The target is an archaeal protein annotated as Sjögren's syndrome/scleroderma autoantigen 1, or possibly one domain of it. The site lies near its N-terminus, on a helix and the loops that follow.

Target sequence: MREENIRKMSNALLSGATMLAESCPKCNAPLFRFPDGSIKCVACGWVPEGKTEKERNLGKGKGDYPLIYNSLRDLSYKSILKAIEVAQKSDDINLALQLIDRSLSILLKLKELGEL

The starting binder, an 88-residue miniprotein: SKKEYKKMYNYFKDNEDFFLKQGSDIHLKTAAKIVLKEFSSEKEVKSKKALKKFRKSKKKLKIYLNSKSIDKKEVFNLIIIFLKAGLN

Co-folded model of the target and the binder:
């Protein structure tokens, strides 16, 4: 059973999916984000509850907004982690604070957009 | 195939920060399971030096899969070495 899931995860990665830090609430396997922006558990088939098909289509009509939102959120988290690394290696506290400030600003703006 | 090796190698290289910083031990163990199960063929490993690295990294990854705790940096580096050796 787990070995069959390993093949599915391998195929997901080869198809362009990325492994997420979040785990499936049903089976605890790592979740994957696919190139179309969908998130699913390849082990058990769990998907996050979404809007109706009509609401999903309206979202797609705004172009790639959900994909951009997820990409910016992930970039902001990665930038904060990078800023911590920079601060530890170079002692450039001003650069680290700038990276953190810009990343938090992006996250706040994304939170406001997600409420819209 | 060599195309699949390249794609998997690039994925891990491009996501090093995820595996070392954001992810947990389970993500690295899952990655190790993927490469050991799906990328263990020695058929395309042409260099004698690469074959030695391939076998050594395979052995170490198997040991880490059975370990209670792991060194995330070492396991990640072993995955990279394993996939790079498979590319020659």
């Amino acid at each position: 059973m787990r070995e069959e899931n390993i093949r599915k995860m391998s195929n997901a990665l080869l198809s362009g999916a990325t492994m997420l830090a979040e785990s499936c609430p049903k089976c605890n396997a790592p979740l994957f984000r696919f190139p179309d922006g969908s998130i699913k558990c390849v082990a058990c088939g769990w998907v996050p509850e979404g809007k109706t098909e009509k609401e999903r289509n309206l979202g797609k009509g705004k172009g790639d907004y959900p994909l951009i939102y997820n990409s910016l959120r992930d970039l902001s988290y990665k930038s904060i982690l990078k800023a911590i690394e920079v601060a530890q290696k170079s002692d450039d506290i001003n650069l680290a604070l700038q990276l953190i400030d810009r990343s938090l600003s992006i996250l706040l703006k994304l939170k406001e957009l997600g409420e819209l | 195939s060599k195309k699949e090796y390249k794609k998997m190698y690039n994925y891990f290289k491009d996501n090093e920060d995820f595996f070392l910083k954001q992810g947990s031990d389970i993500h690295l163990k899952t990655a190790a399971k993927i490469v050991l199960k799906e990328f263990s063929s020695e058929k395309e490993v042409k260099s004698k030096k690469a074959l030695k690295k391939f076998r050594k990294s395979k052995k170490k990854l198997k040991i880490y899969l059975n370990s209670k705790s792991i060194d995330k940096k070492e396991v990640f580096n072993l995955i990279i070495i394993f996939l790079k050796a498979g590319l020659n």

All structures and outcomes here are computed, so every statement about binding is a prediction rather than a measurement. Each design makes changes to the best binder so far, called the parent.

Design 1. What follows from Glu4→Lys + Tyr11→Ile in the binder's first helix? Glu4 touches target Leu14, while Tyr11 lies against target Leu13 and Thr18 and hydrogen-bonds to the backbone of target Met19.

Result: The design underperforms badly in silico, with no reliable placement on the target. Isoleucine lacks tyrosine's reach and hydroxyl, a plausible cause, though the charge reversal may contribute.

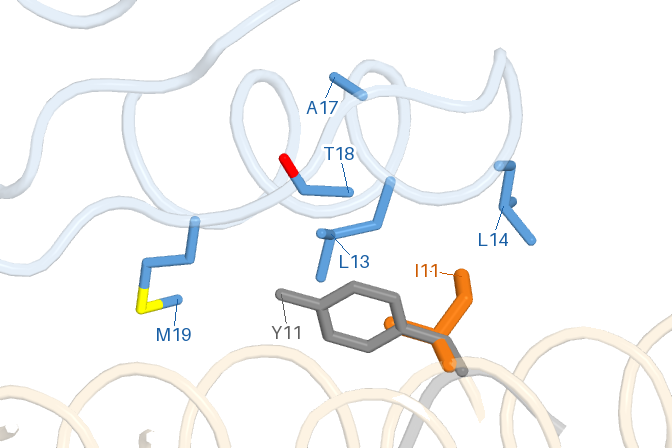
Tyr11→Ile overlaid on the parent's pose near target Leu13, Thr18 and Met19, with the old side chain gray, the new one orange and target residues blue. In every panel, a dashed line is a polar contact in that particular model; a bond that most other predictions lack is treated as absent in the text.

Design 2. How does Phe18→Ile + Ile34→Phe fare? Phe18 covers target Met19, Leu20 and Ala21; Ile34, in the second helix, meets target Ile6, Met9 and Ser10.

Result: It is a much poorer predicted binder, and its docking is uncertain. The changes may remove useful surface at one spot and crowd the other.

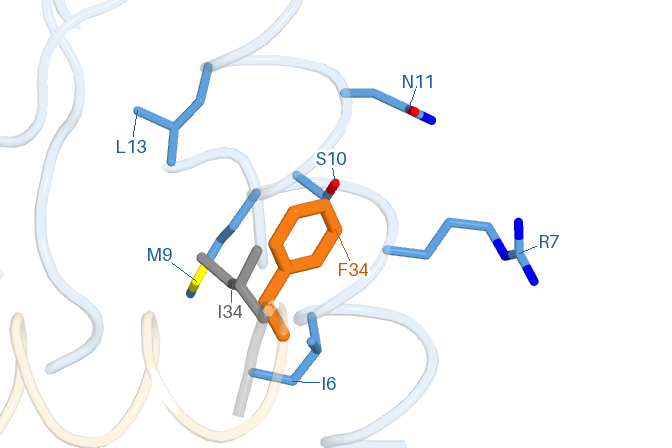
Ile34→Phe overlaid on the parent's pose beside target Ile6, Met9 and Ser10.

Design 3. What does Lys7→Arg + Phe19→Tyr do? Lys7 touches target Leu14 and hydrogen-bonds to its backbone, and Phe19 rests against target Met19.

Result: Predicted binding is about level, and the parent stays. Both new residues keep the old contacts, and binder Thr30 now leans on target Met19. Preserving a long cationic chain and an aromatic ring probably explains the tolerance.

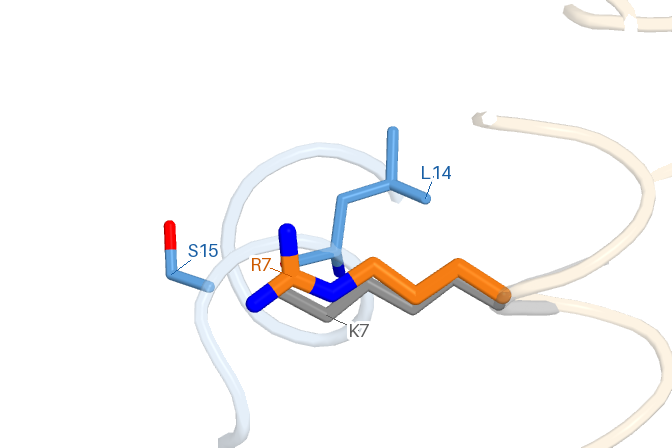
Lys7→Arg beside target Leu14 and Ser15.

Design 4. What about Thr30→Ile + Lys37→Thr, both in the second helix? Thr30 only grazes target Met9, Met19 and Pro30. Lys37 touches target Ile6 and forms a salt bridge with target Glu3.

Result: This design outperforms the parent in silico and replaces it. Ile30 settles against target Pro30, which binder His27 no longer contacts. Thr37 still touches target Glu3 and Ile6, without the salt bridge. A nonpolar residue at 30 may suit its greasy surroundings, but the two effects cannot be separated.

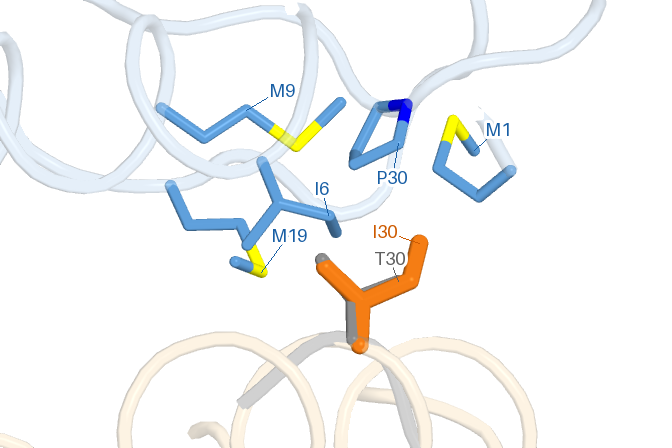
Thr30→Ile among target Met9, Met19 and Pro30.

Design 5. Where does Tyr11→Phe + His27→Lys lead? Tyr11 has its backbone hydrogen bond to target Met19. His27 touches target Met19 and Ala21 and hydrogen-bonds to the backbone of target Leu20 and Ala21.

Result: The design falls far below the parent in silico, and no dependable complex emerges. Phenylalanine has no hydroxyl and flexible lysine cannot copy histidine's ring geometry, so the bonds to the target loop are probably lost.

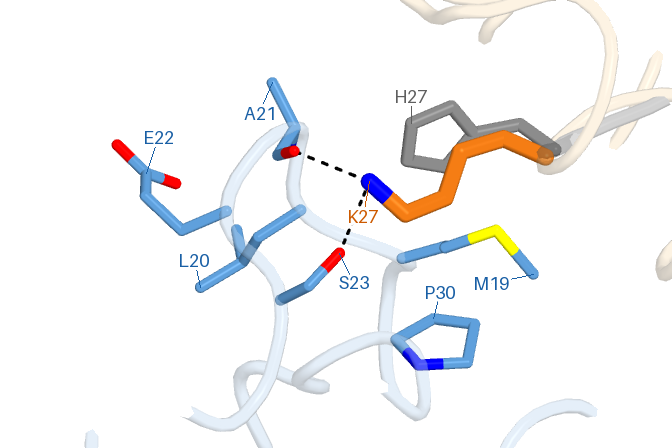
His27→Lys near target Met19, Leu20 and Ala21.

Design 6. What happens with Tyr11→Leu + Phe18→Trp? Between them, these binder rings cover target Leu13 and the loop from Thr18 to Ala21.

Result: It is a far poorer predicted binder, with no trustworthy pose. Leucine cannot supply tyrosine's hydrogen bond, and tryptophan may be too large for its spot.

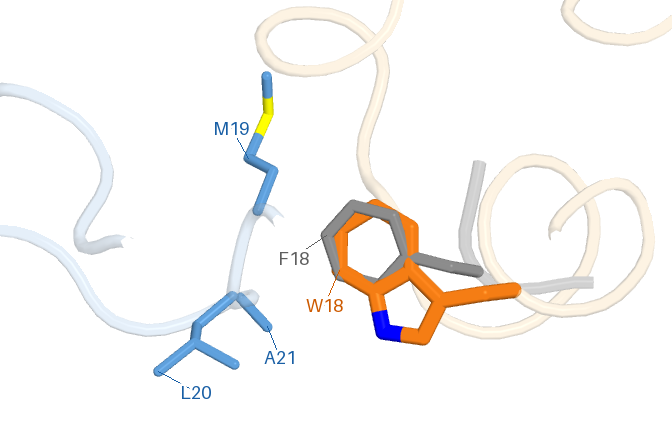
Phe18→Trp beside target Met19, Leu20 and Ala21.

Design 7. How does Met8→Tyr + His27→Leu compare? Met8, in the first helix, lies against target Leu13 and Leu14, while His27 bonds to the target loop's backbone.

Result: The design underperforms by a wide margin in silico and cannot be placed with confidence. Leucine's side chain makes no hydrogen bonds, and a rigid tyrosine may fit poorly where methionine can bend.

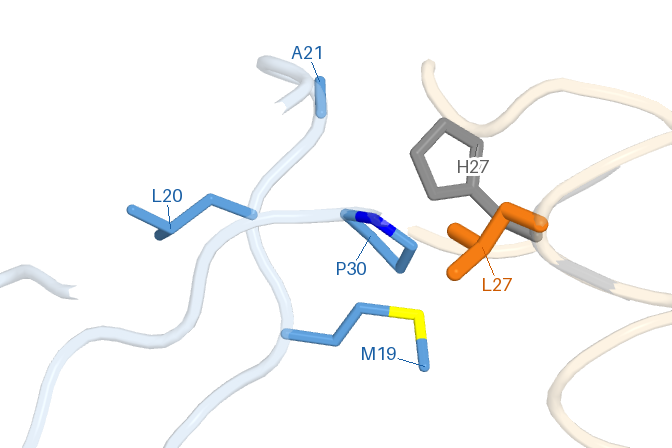
His27→Leu overlaid on the parent's pose near target Met19, Leu20 and Ala21.

Design 8. What comes of Ile30→Asn + Ile34→Tyr? Ile30 touches target Pro30, and Ile34 faces Ile6, Met9 and Ser10 on the target helix.

Result: This is a much poorer predicted binder, whose position is unresolved. Either a polar amide among nonpolar neighbours or a bulky ring against the helix could be responsible.

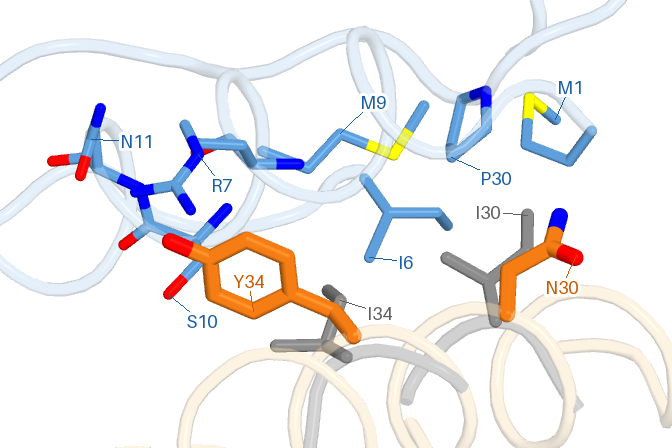
Ile30→Asn + Ile34→Tyr overlaid on the parent's pose near target Ile6, Met9, Ser10 and Pro30.

Design 9. What is the effect of Ile26→Met + Leu65→Ala? Neither Ile26, in the second helix, nor Leu65, in the third, makes lasting contact with the target.

Result: The design is a better predicted binder and becomes the parent. Met26 reaches target Pro30, while Ala65 stays out of contact. Nearby, binder Ile34 trades target Ile6 for Leu13, and binder Thr37 leaves target Glu3. Binder Glu38 leaves target Arg7, touches target Leu14 and hydrogen-bonds to target Ser10. Methionine's reach may help, though an indirect effect of Ala65 is also possible.

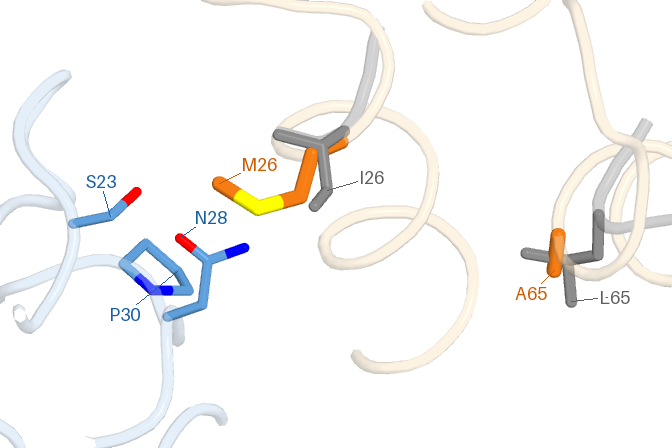
Ile26→Met + Leu65→Ala, with target Ser23, Asn28 and Pro30.

Design 10. How does Phe19→Glu + Ile34→Leu turn out? Phe19 touches target Met19, and Ile34 now meets target Met9, Ser10 and Leu13.

Result: It underperforms the parent in silico. Glu19 makes no steady contact, Leu34 loses target Met9, and binder Met26 loses target Pro30, although binder Glu38 sits closer to target Ser10. Thinner nonpolar coverage is the likely cost.

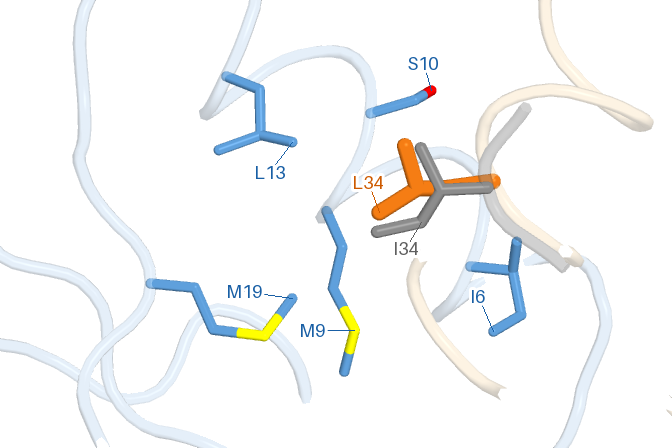
Ile34→Leu beside target Met9, Ser10 and Leu13.

Design 11. What does Ile30→Glu + Thr37→Phe bring? Ile30 touches target Pro30, and Thr37 touches target Ile6.

Result: A poorer predicted binder emerges. Glu30 keeps target Pro30, Phe37 spreads over target Glu3, Ile6 and Arg7, and binder Met8 gains target Ser10. The added contacts do not explain the decline; a charge in the nonpolar patch around position 30 might.

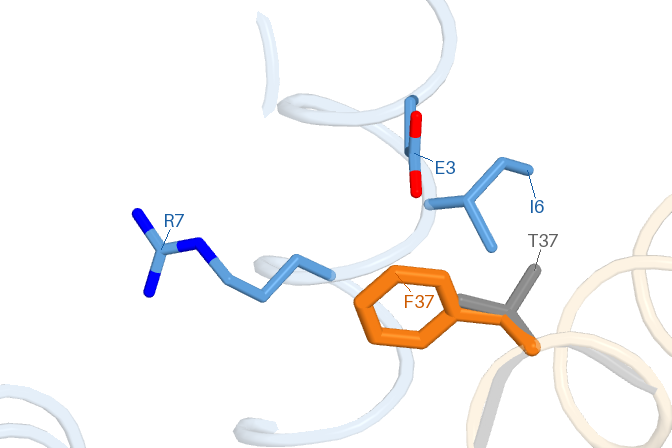
Thr37→Phe near target Glu3, Ile6 and Arg7, with the parent overlaid on the new pose.

Design 12. What about Glu4→Gln + Ile34→Phe? Glu4 touches target Leu14, and Ile34 sits against target Met9, Ser10 and Leu13.

Result: The design underperforms sharply in silico. Gln4 keeps its contact, and Phe34 keeps the old ones while adding target Met19, so contacts alone give no explanation. Every design with a ring at 34 has dropped steeply, which suggests a strained fit.

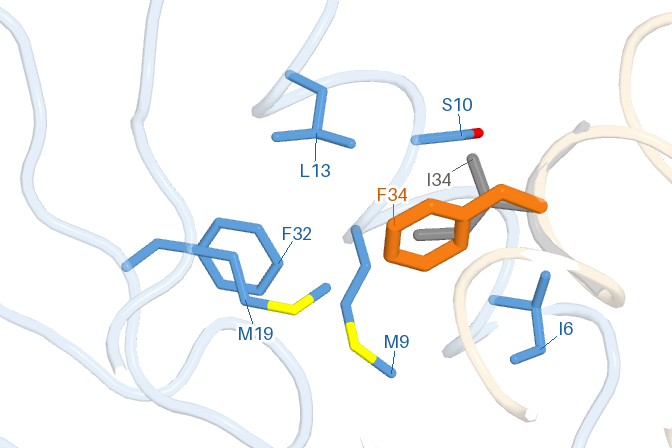
Ile34→Phe among target Met9, Ser10, Leu13 and Met19.

Design 13. What follows from Glu4→Lys + Ile30→Met? Glu4 lies against target Leu14, and Ile30 against target Pro30.

Result: The design outperforms the parent in silico and takes its place. Lys4 keeps target Leu14, while Met30 spans target Ile6, Met9, Met19 and Pro30. Its flexible nonpolar chain plausibly fills the space between the target's helix and loop, though Lys4 may share the credit. Since Lys4 is tolerated here, Tyr11→Ile becomes the likelier cause of the drop in design 1.

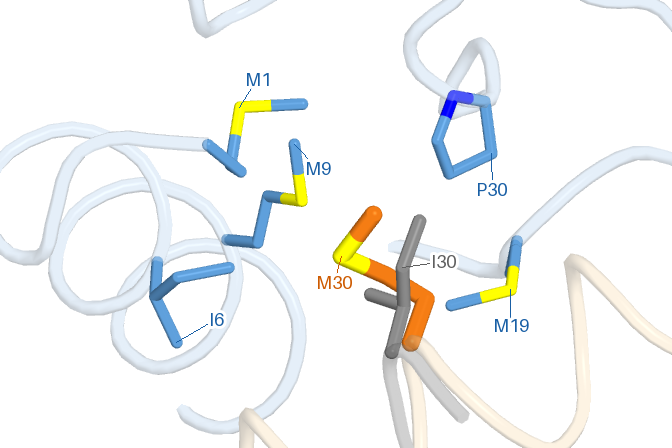
Ile30→Met among target Ile6, Met9, Met19 and Pro30.

Design 14. How does Lys4→Leu + Phe19→Leu fare? Lys4 touches target Leu14, and Phe19 touches target Met19.

Result: It is a poorer predicted binder than the parent. Leu4 retains its contact, but Leu19 no longer holds target Met19, perhaps because it lacks the ring's reach.

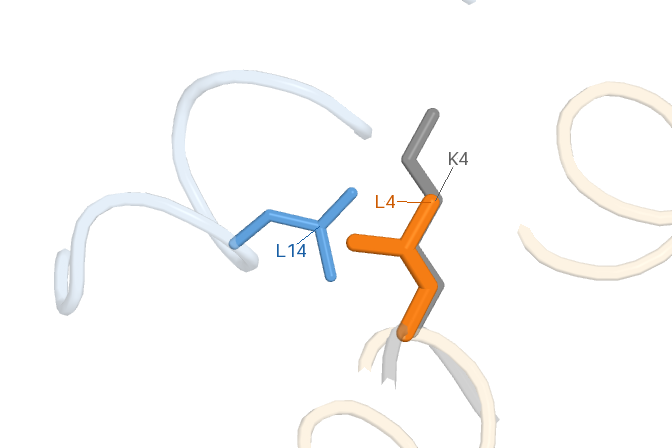
Lys4→Leu beside target Leu14.

Design 15. What happens with Lys7→Leu + Met8→Arg? Lys7 hydrogen-bonds to the backbone of target Leu14, and Met8 lies across target Ser10, Leu13 and Leu14.

Result: The design underperforms heavily in silico. Leu7 loses the bond and only brushes target Leu14. Arg8 keeps both target leucines and bonds to the backbone of target Ser10, but binder Met30 loses target Ile6 and binder Glu38 loses target Leu14. The missing bond at 7 and a charge beside the leucines may both hurt.

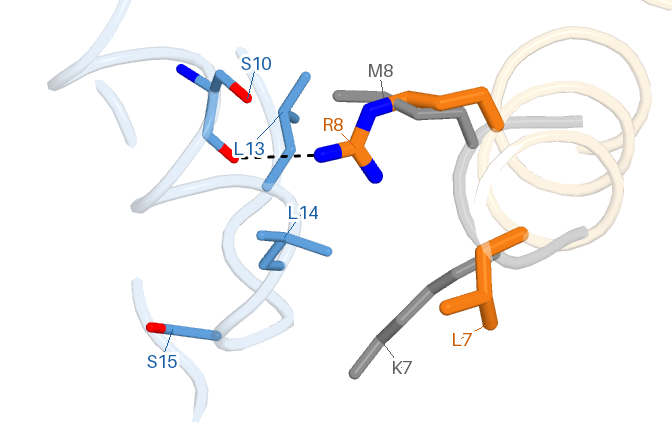
Lys7→Leu + Met8→Arg near target Ser10, Leu13 and Leu14.

Design 16. Where does Phe19→Ile + Glu38→Gln lead? Phe19 touches target Met19. Glu38, in the second helix, touches target Ser10 and Leu14 and hydrogen-bonds to the serine.

Result: This is a far poorer predicted binder. Gln38 keeps the hydrogen bond and target Leu14, with looser packing against target Ser10. Both Ile19 and binder Phe18 lose target Met19. Uncovering that methionine is a likely cause, though the lost charge at 38 may matter too.

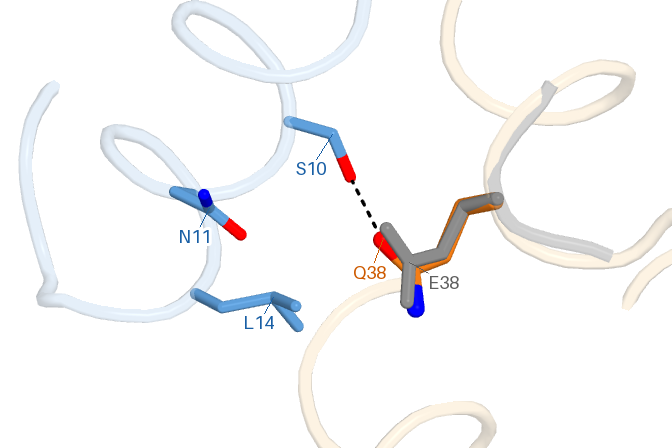
Glu38→Gln near target Ser10, Asn11 and Leu14.

The best overall is design 13, a far better predicted binder than the start, with a confidently modelled interface. Relative to the start, it carries Glu4→Lys + Ile26→Met + Thr30→Met + Lys37→Thr + Leu65→Ala.

Final sequence: SKKKYKKMYNYFKDNEDFFLKQGSDMHLKMAAKIVLTEFSSEKEVKSKKALKKFRKSKKKLKIYANSKSIDKKEVFNLIIIFLKAGLN

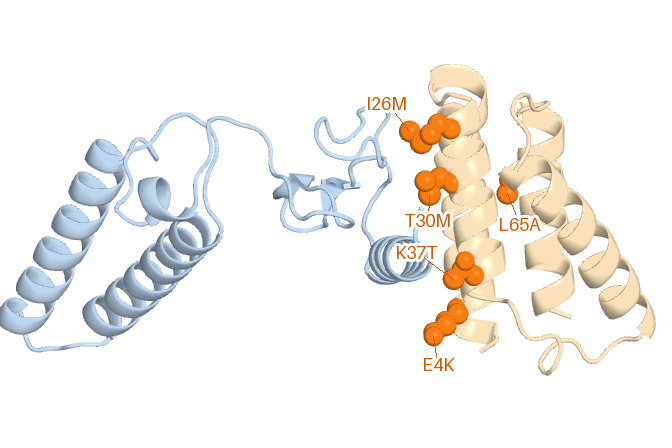
The final complex, with the target pale blue, the binder pale orange and side chains that differ from the start as orange spheres.

Because changes always come in pairs, preferences at single positions are inferences. The predictions favor nonpolar cover for the target's leucines, methionines and Pro30, together with hydrogen bonds to its exposed backbone. On the binder, those bonds come from Lys or Arg at 7, Tyr11 and His27, while Glu38 bonds to target Ser10.

For packing, the predictions favor Met8 against the target leucines, Phe18 and Phe or Tyr at 19 over target Met19, and Ile34 against the target helix. Flexible methionines at binder positions 26 and 30 reach target Pro30 and its surroundings. Lys4 and Thr37 serve at the edges, where the original salt bridge appears dispensable.

The predictions discourage replacing Tyr11 or His27, removing the ring at 19, putting a ring at 34, and placing charged or strongly polar side chains at 8 or 30.